# Nanobody design against restriction endonuclease subunit R

The binder covers the target's extended N-terminal tail, the proline-rich loop and strand that follow it, and part of a nearby helix. The target is restriction endonuclease subunit R from Bacteroidota, possibly just one domain of it, and the binder is a 125-residue nanobody. All structures and outcomes here are computed predictions, not assay measurements.

Target sequence: MLQPLNLPPYPFKITDENGQLFLFDEIRKKEVVLTPEEWVRQHFVQYLIREKNYPRSLIRLEGGLRLHGRARRSDIVVFNNLGEKVLLVECKAPSVKINQSVFDQIARYNMVHRIALLAVTNGLQHYYCRIDHHNESFDFIEALPDYQ

Starting nanobody: QVQLVESGGGVVQPGRSLRLSCAASGSTFSSLFMGWYRQAPGKQRELVASISSSGSSTNYADSVKGRFTISRDNSKNTMYLQMNSLKPEDTAVYYCYALRFKSSSGTIILYTVYWGQGTQVTVSS

Folding the sequences together gives this model.
Amino acid sequence: MLQPLNLPPYPFKITDENGQLFLFDEIRKKEVVLTPEEWVRQHFVQYLIREKNYPRSLIRLEGGLRLHGRARRSDIVVFNNLGEKVLLVECKAPSVKINQSVFDQIARYNMVHRIALLAVTNGLQHYYCRIDHHNESFDFIEALPDYQ
Amino acid sequence: QVQLVESGGGVVQPGRSLRLSCAASGSTFSSLFMGWYRQAPGKQRELVASISSSGSSTNYADSVKGRFTISRDNSKNTMYLQMNSLKPEDTAVYYCYALRFKSSSGTIILYTVYWGQGTQVTVSS
């Protein structure tokens, strides 16, 4: 159920109610069911705040992006102080492998949303890119930039 | 402190079975969340299976679903991985892990990760 990630072990409030685990989500201010994907998402939120200096108030956990009329699960979206989306993070469970073709597909989706930074993570592997919407291209980067 | 010792690795032919064991000491076993990772040469560590502290909830990588079964026996402080229908691509060093949470009144301040030393599984004709 829970597994070590390639992220620091951040503190969380976790409760067990009749065999089901819940984690207190500090962004949404409520308890959420703790799934493997949620474990990744909650760690990456803390990584953004604690390691990359992203302001908590600019982070949103949304119901995801729509493509071809299909709803996606919640992603992490970060805004700047002008209300513009500046980072999208796609979270997957650790059991889901991320390879180059999967990443390329997700990056292509995000070109239509005009967000300059993309992260894709399963908690074990992390991929980052900077998207150039004018040239419809992207460049891999080794590390996510700190919040500016 | 928690110590984890794996056993049960070896060399087997494709289609055969092995059972790995992970014996834990140094903490209350029934409170540990546990599981198995594996690492093949030149590859990153990948999750194989995980099990909740009570044993009521399990999770598997897609590559092993239907072939591998994780279990635990809290009376013996031991976790197991039954590996059936082994394939050459299952060849790896298998590591058990444990997560221990510290809590007062259901609050967790920080969790600690413990790793075993690893046991080699080789599937070859």
């Amino acid at each position: 159920m829970l597994q070590p990630l390639n992220l620091p072990p951040y503190p969380f409030k976790i409760t067990d109610e009749n065999g089901q685990l819940f984690l207190f989500d500090e962004i949404r201010k409520k308890e959420v069911v703790l799934t493997p994907e949620e474990w990744v998402r909650q760690h990456f939120v803390q990584y953004l705040i604690r390691e990359k200096n992203y302001p908590r108030s600019l982070i949103r956990l949304e119901g995801g992006l729509r493509l071809h009329g299909r709803a996606r699960r919640s992603d992490i979206v970060v805004f700047n102080n002008l209300g513009e989306k500046v980072l999208l993070v796609e979270c997957k469970a650790p059991s889901v492998k991320i390879n180059q073709s999967v990443f390329d597909q997700i990056a292509r989706y995000n070109m239509v949303h005009r967000i300059a930074l993309l992260a894709v993570t399963n908690g074990l592997q992390h991929y980052y890119c900077r998207i150039d919407h004018h040239n419809e291209s992207f460049d891999f980067i080794e590390a996510l930039p700190d919040y500016q | 402190q928690v110590q984890l010792v794996e056993s049960g690795g070896g060399v087997v032919q494709p289609g055969r079975s092995l059972r790995l064991s992970c014996a834990a000491s140094g903490s209350t076993f029934s409170s540990l969340f546990m599981g198995w990772y594996r690492q093949a040469p030149g590859k990153q560590r990948e999750l194989v299976a995980s099990i909740s502290s009570s044993g009521s909830s399990t999770n598997y990588a897609d590559s092993v679903k239907g072939r591998f079964t994780i279990s635990r026996d809290n009376s013996k402080n031991t976790m197991y991985l039954q590996m059936n229908s082994l394939k050459p691509e299952d060849t790896a060093v298998y590591y058990c892990y444990a997560l221990r949470f510290k809590s007062s009144s259901g609050t967790i301040i920080l969790y600690t990760v413990y790793w075993g030393q690893g046991t080699q599984v080789t599937v070859s004709s």

Residues are numbered sequentially along each chain, without an antibody numbering scheme. Each round changes the current lead, initially the starting nanobody, and is compared with it.

## The target's tail and the CDR3 loop

Problem: Would ordering F33→K with Y111→G give me a better predicted binder?

Solution: No, a far worse one, and the pair is dropped. In the lead, CDR1's F33 rests against target L2 and L21, while CDR3's Y111 contacts target P9 and W39 and hydrogen-bonds to H43. The variant has no reliable modelled pose. Lysine brings charge to a greasy patch and glycine removes a whole ring, so either could be responsible.

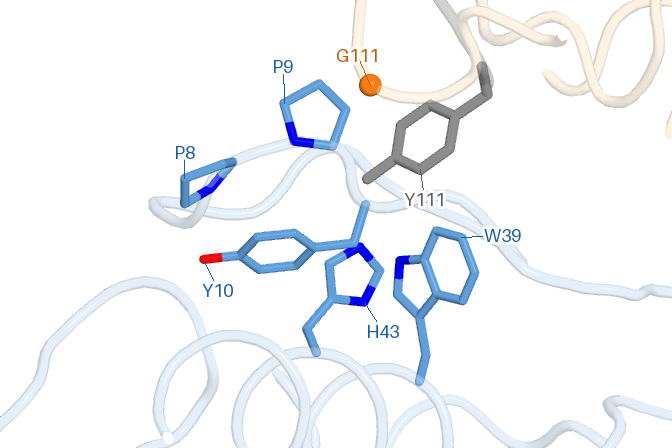
Y111→G overlaid on the earlier pose near target P9, W39 and H43, with the old side chain gray, the new one orange and target residues blue. Dashes in these pictures mark polar contacts in a single prediction; the text counts only contacts that most of the models share.

Problem: How is predicted binding affected by I108→K?

Solution: Very negatively, so I108 stays. This CDR3 residue only grazes target P11, F12 and K13, yet with lysine the binder cannot be placed reliably. Repulsion from target K13 is possible, but such light contacts do not explain so large a loss.

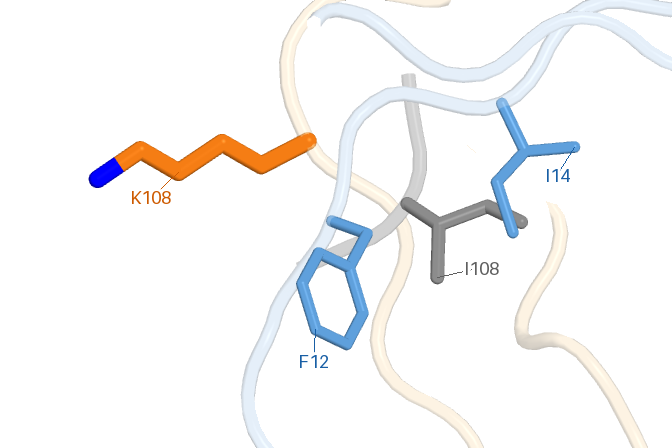
I108→K overlaid on the earlier pose near target F12 and I14.

Problem: Should the variant with S50→F and Y97→M bind worse than the current lead?

Solution: Yes, it is predicted to be far worse and is set aside. CDR2's S50 touches target M1. CDR3's Y97 lies against target Q3 and P4 and hydrogen-bonds to the backbone of L2. Methionine cannot replace that hydroxyl bond, and phenylalanine may crowd the tail, but no dependable pose emerges to separate these explanations.

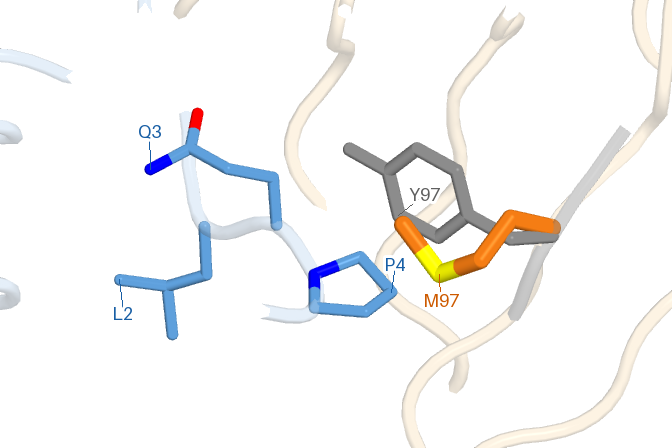
Y97→M overlaid on the earlier pose near target L2, Q3 and P4.

Problem: Would S50→V with I109→V be a better binder to order?

Solution: No, the prediction is far worse, and the lead stands. Valine removes the hydroxyl of S50 beside target M1 and shortens CDR3's I109, which skims target P11 and F12. The modelled complex becomes uncertain. Both variants replacing S50 fare badly, suggesting a preference for a small polar residue, though each includes another change.

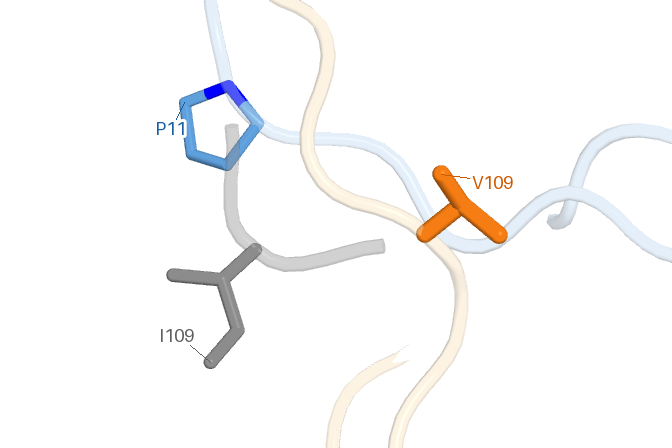
I109→V overlaid on the earlier pose near target P11.

## Along the target from L2 to L21

Problem: What does F33→L alone do to predicted binding?

Solution: It weakens it greatly and is not kept. The binder's phenylalanine contacts target L2 and L21, whereas the leucine variant has no trustworthy pose. Leucine is also hydrophobic, so the ring's size or flat shape probably matters.

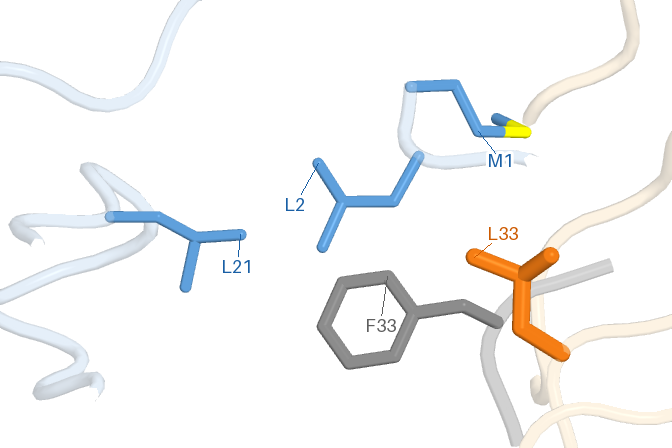
F33→L near target M1, L2 and L21.

Problem: In deciding what to keep, should we expect worse binding from Y97→R with F101→L?

Solution: Yes, far worse in the prediction, so the pair is dropped. Y97 holds the backbone of target L2, and CDR3's F101 reaches target L2, I14 and W39. The variant's placement is unresolved. Arginine adds charge and flexibility against the tail, while leucine shortens a hydrophobic contact; this round cannot apportion the loss.

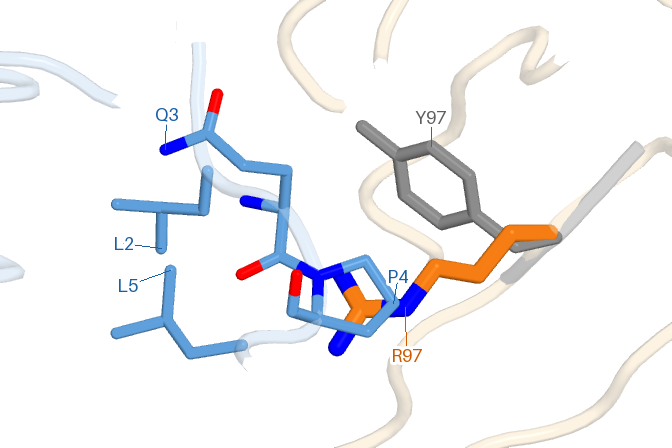
Y97→R overlaid on the earlier pose near target L2, Q3, P4 and L5.

Problem: Would ordering G106→A get me a better predicted binder?

Solution: No, a much worse one, so glycine remains. CDR3's G106 merely brushes target K13, and the alanine variant yields no credible pose. The contacts offer no explanation, though the loop may need a backbone bend that glycine adopts more easily.

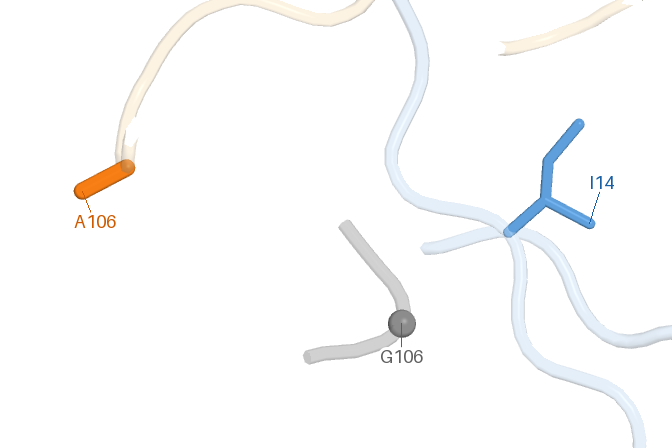
G106→A overlaid on the earlier pose near target I14.

Problem: How does predicted binding respond to V113→Y?

Solution: Very negatively, and the change is discarded. CDR3's V113 sits against target P4, as do binder Y37, Y97, L99 and W115. With tyrosine, the binding arrangement is uncertain. A large ring may not fit among so many neighbours.

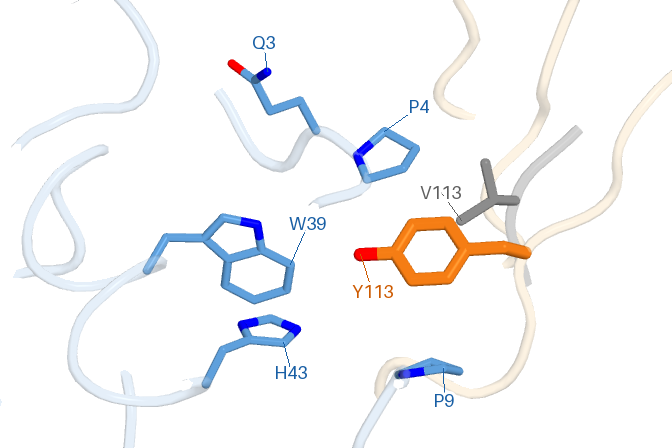
V113→Y near target Q3, P4, P9, W39 and H43.

Problem: Should the F33→Y variant bind worse than the current lead?

Solution: No, it is predicted to bind better and becomes the lead. Tyrosine keeps phenylalanine's contacts with target L2 and L21, consistent with an aromatic ring suiting this patch. Why the added hydroxyl helps is not evident from the contacts.

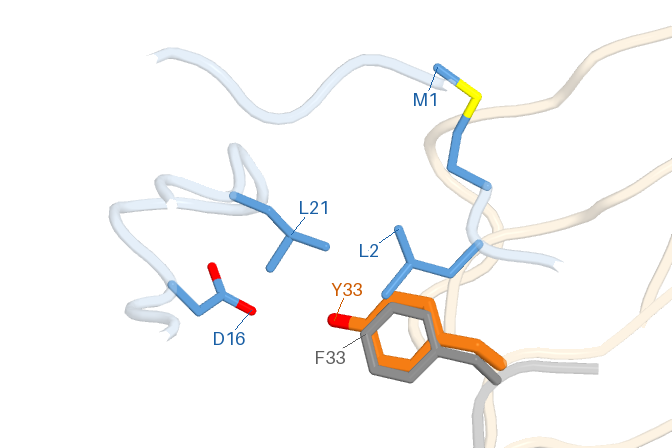
F33→Y near target M1, L2, D16 and L21.

## The hydrophobic surface around target L2 and P11

Problem: Would ordering F101→L with L110→M improve on what I have now?

Solution: Yes, the predicted binding is better, and both changes carry forward. L101 keeps target L2 but gives up I14 and W39, while CDR3's M110 touches target P11 as leucine did. Binder S50 also loses its packing against target M1, and L99 its contact with target Q3.

These losses do not explain a gain, and neither change can be credited alone. Leucine is evidently acceptable at 101 here, which casts suspicion on Y97→R in the earlier pairing, although the background differs.

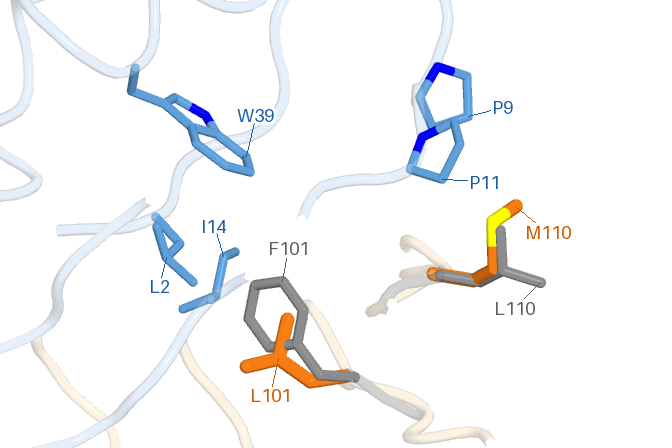
F101→L and L110→M near target L2, P9, P11, I14 and W39.

Problem: How is predicted binding affected by M110→Y?

Solution: It isn't, really, so M110 stays. Both side chains lie against target P11. That proline seems to accept either a flexible hydrophobic chain or an aromatic face.

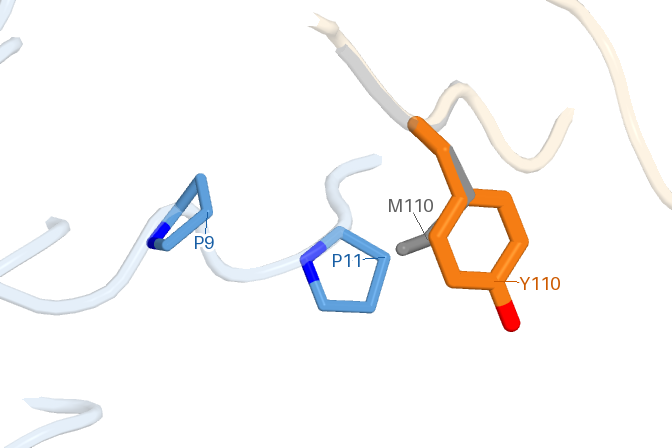
M110→Y near target P9 and P11.

Problem: Should we expect the Y33→M variant to bind worse than the lead?

Solution: Yes, far worse by prediction, so Y33 is retained. Methionine still touches target L2 but loses L21, and binder S50 loses a hydrogen bond to the backbone of target M1. Together with the leucine result, this suggests that position 33 needs a ring to span both target leucines.

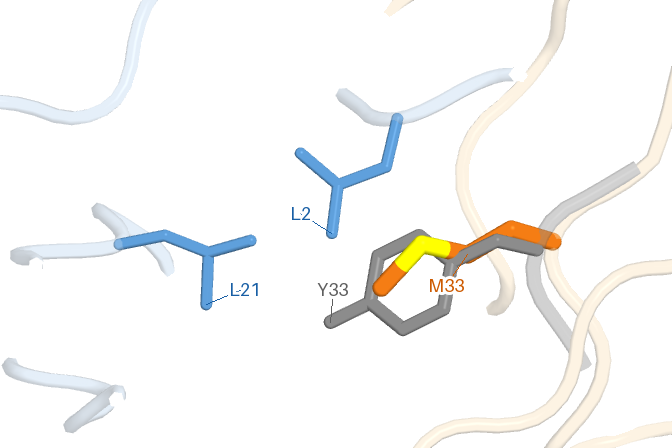
Y33→M near target L2 and L21.

Problem: Is L99→I a better binder to order?

Solution: Yes, it is predicted to be better and takes over as lead. In the previous lead, CDR3's L99 contacts target L2; isoleucine reaches L2, Q3 and P4. Branching nearer the backbone probably fits this stretch of tail more closely. The bond from binder S50 to target M1 disappears here too, so it seems dispensable.

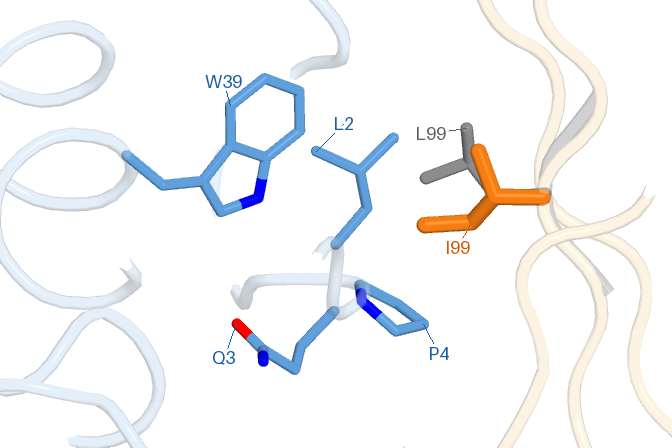
L99→I near target L2, Q3, P4 and W39.

## The CDR3 and CDR2 rims

Problem: What happens to predicted binding with L101→V and T107→K?

Solution: It falls sharply, and neither change is kept. Valine only grazes target L2, where leucine makes firm contact. At CDR3 position 107, lysine brushes target F12, K13 and I14 just as threonine does. Shortened reach at 101 is a plausible cause, but positive charge near target K13 could also contribute.

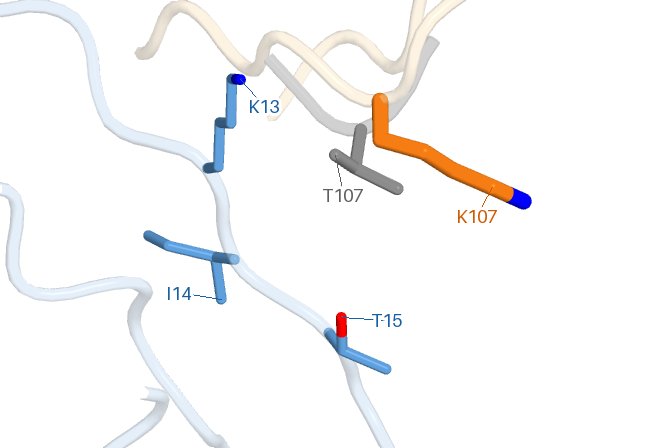
T107→K near target K13, I14 and T15.

Problem: Should N59→Y with V113→S bind worse than the current lead?

Solution: Yes, the prediction is far worse, and the lead is unchanged. CDR2's N59 lightly touches target M1, Q3, P36 and S95, while V113 meets target P4. No reliable pose survives. Tyrosine may crowd the rim, or serine may be too small and polar for the proline; the two are not tested apart.

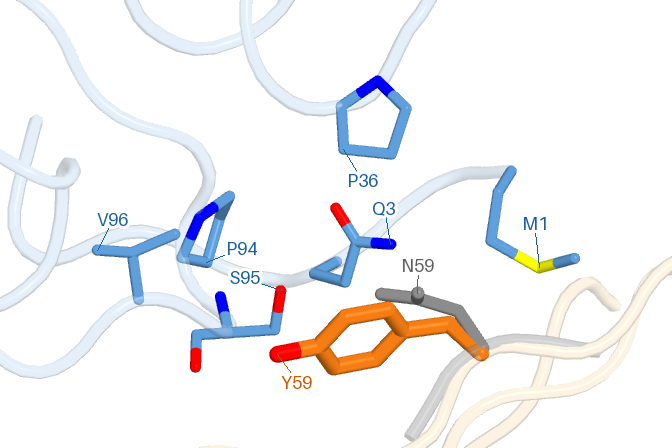
N59→Y overlaid on the earlier pose near target M1, Q3, P36, P94, S95 and V96.

Problem: Would ordering S52→T give me a better predicted binder?

Solution: No, about an equivalent one, so S52 stays. This CDR2 serine just reaches target M1, and threonine, with its extra methyl group, makes fuller contact. Added contact at the chain's very end apparently brings little.

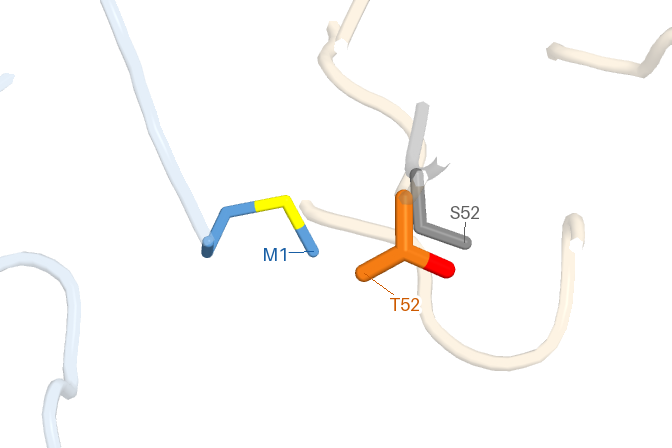
S52→T near target M1.

## The whole interface

The best design carries F33→Y, L99→I, F101→L and L110→M. It is predicted to bind far better than the starting nanobody, with a confidently modelled interface.

Final nanobody: QVQLVESGGGVVQPGRSLRLSCAASGSTFSSLYMGWYRQAPGKQRELVASISSSGSSTNYADSVKGRFTISRDNSKNTMYLQMNSLKPEDTAVYYCYAIRLKSSSGTIIMYTVYWGQGTQVTVSS

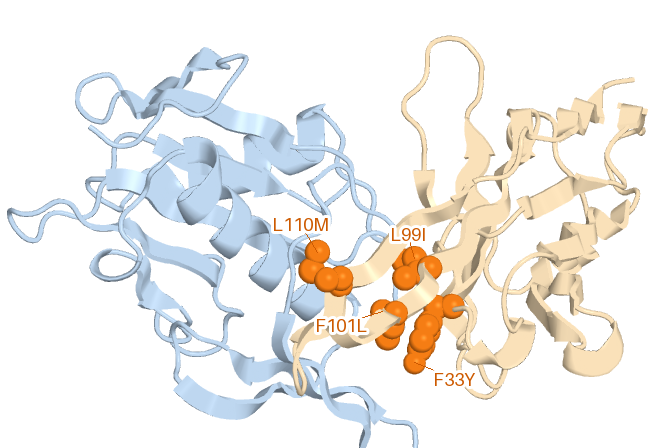
The final complex, with the target pale blue, the binder pale orange and side chains that differ from the start as orange spheres.

The predictions favor a binder that grips target L2, Q3 and P4. They prefer an aromatic residue at binder position 33, tyrosine above phenylalanine, spanning target L2 and L21. Isoleucine suits 99, and leucine works at 101. Binder Y97 and framework Y37 hydrogen-bond to the tail's backbone, S50 bonds to target Q3, and V113 and framework W115 close around target P4.

Farther along, binder Y111 contacts target P9 and W39 and bonds to H43, while I109 forms a backbone hydrogen bond with target F12. Position 110 accepts methionine or tyrosine against target P11, and 52 accepts serine or threonine. Framework L47 meets target Q3, P94 and S95, and Q44 bonds to target Q125. Untested contacts, and positions changed only in pairs, are less certain guides.

The predictions disfavor non-aromatic residues at binder position 33, a bulky ring at 113, lysine at 108 and alanine at 106. Paired changes also argue, more tentatively, against replacing S50, Y97 or Y111, shortening L101, or putting lysine at 107.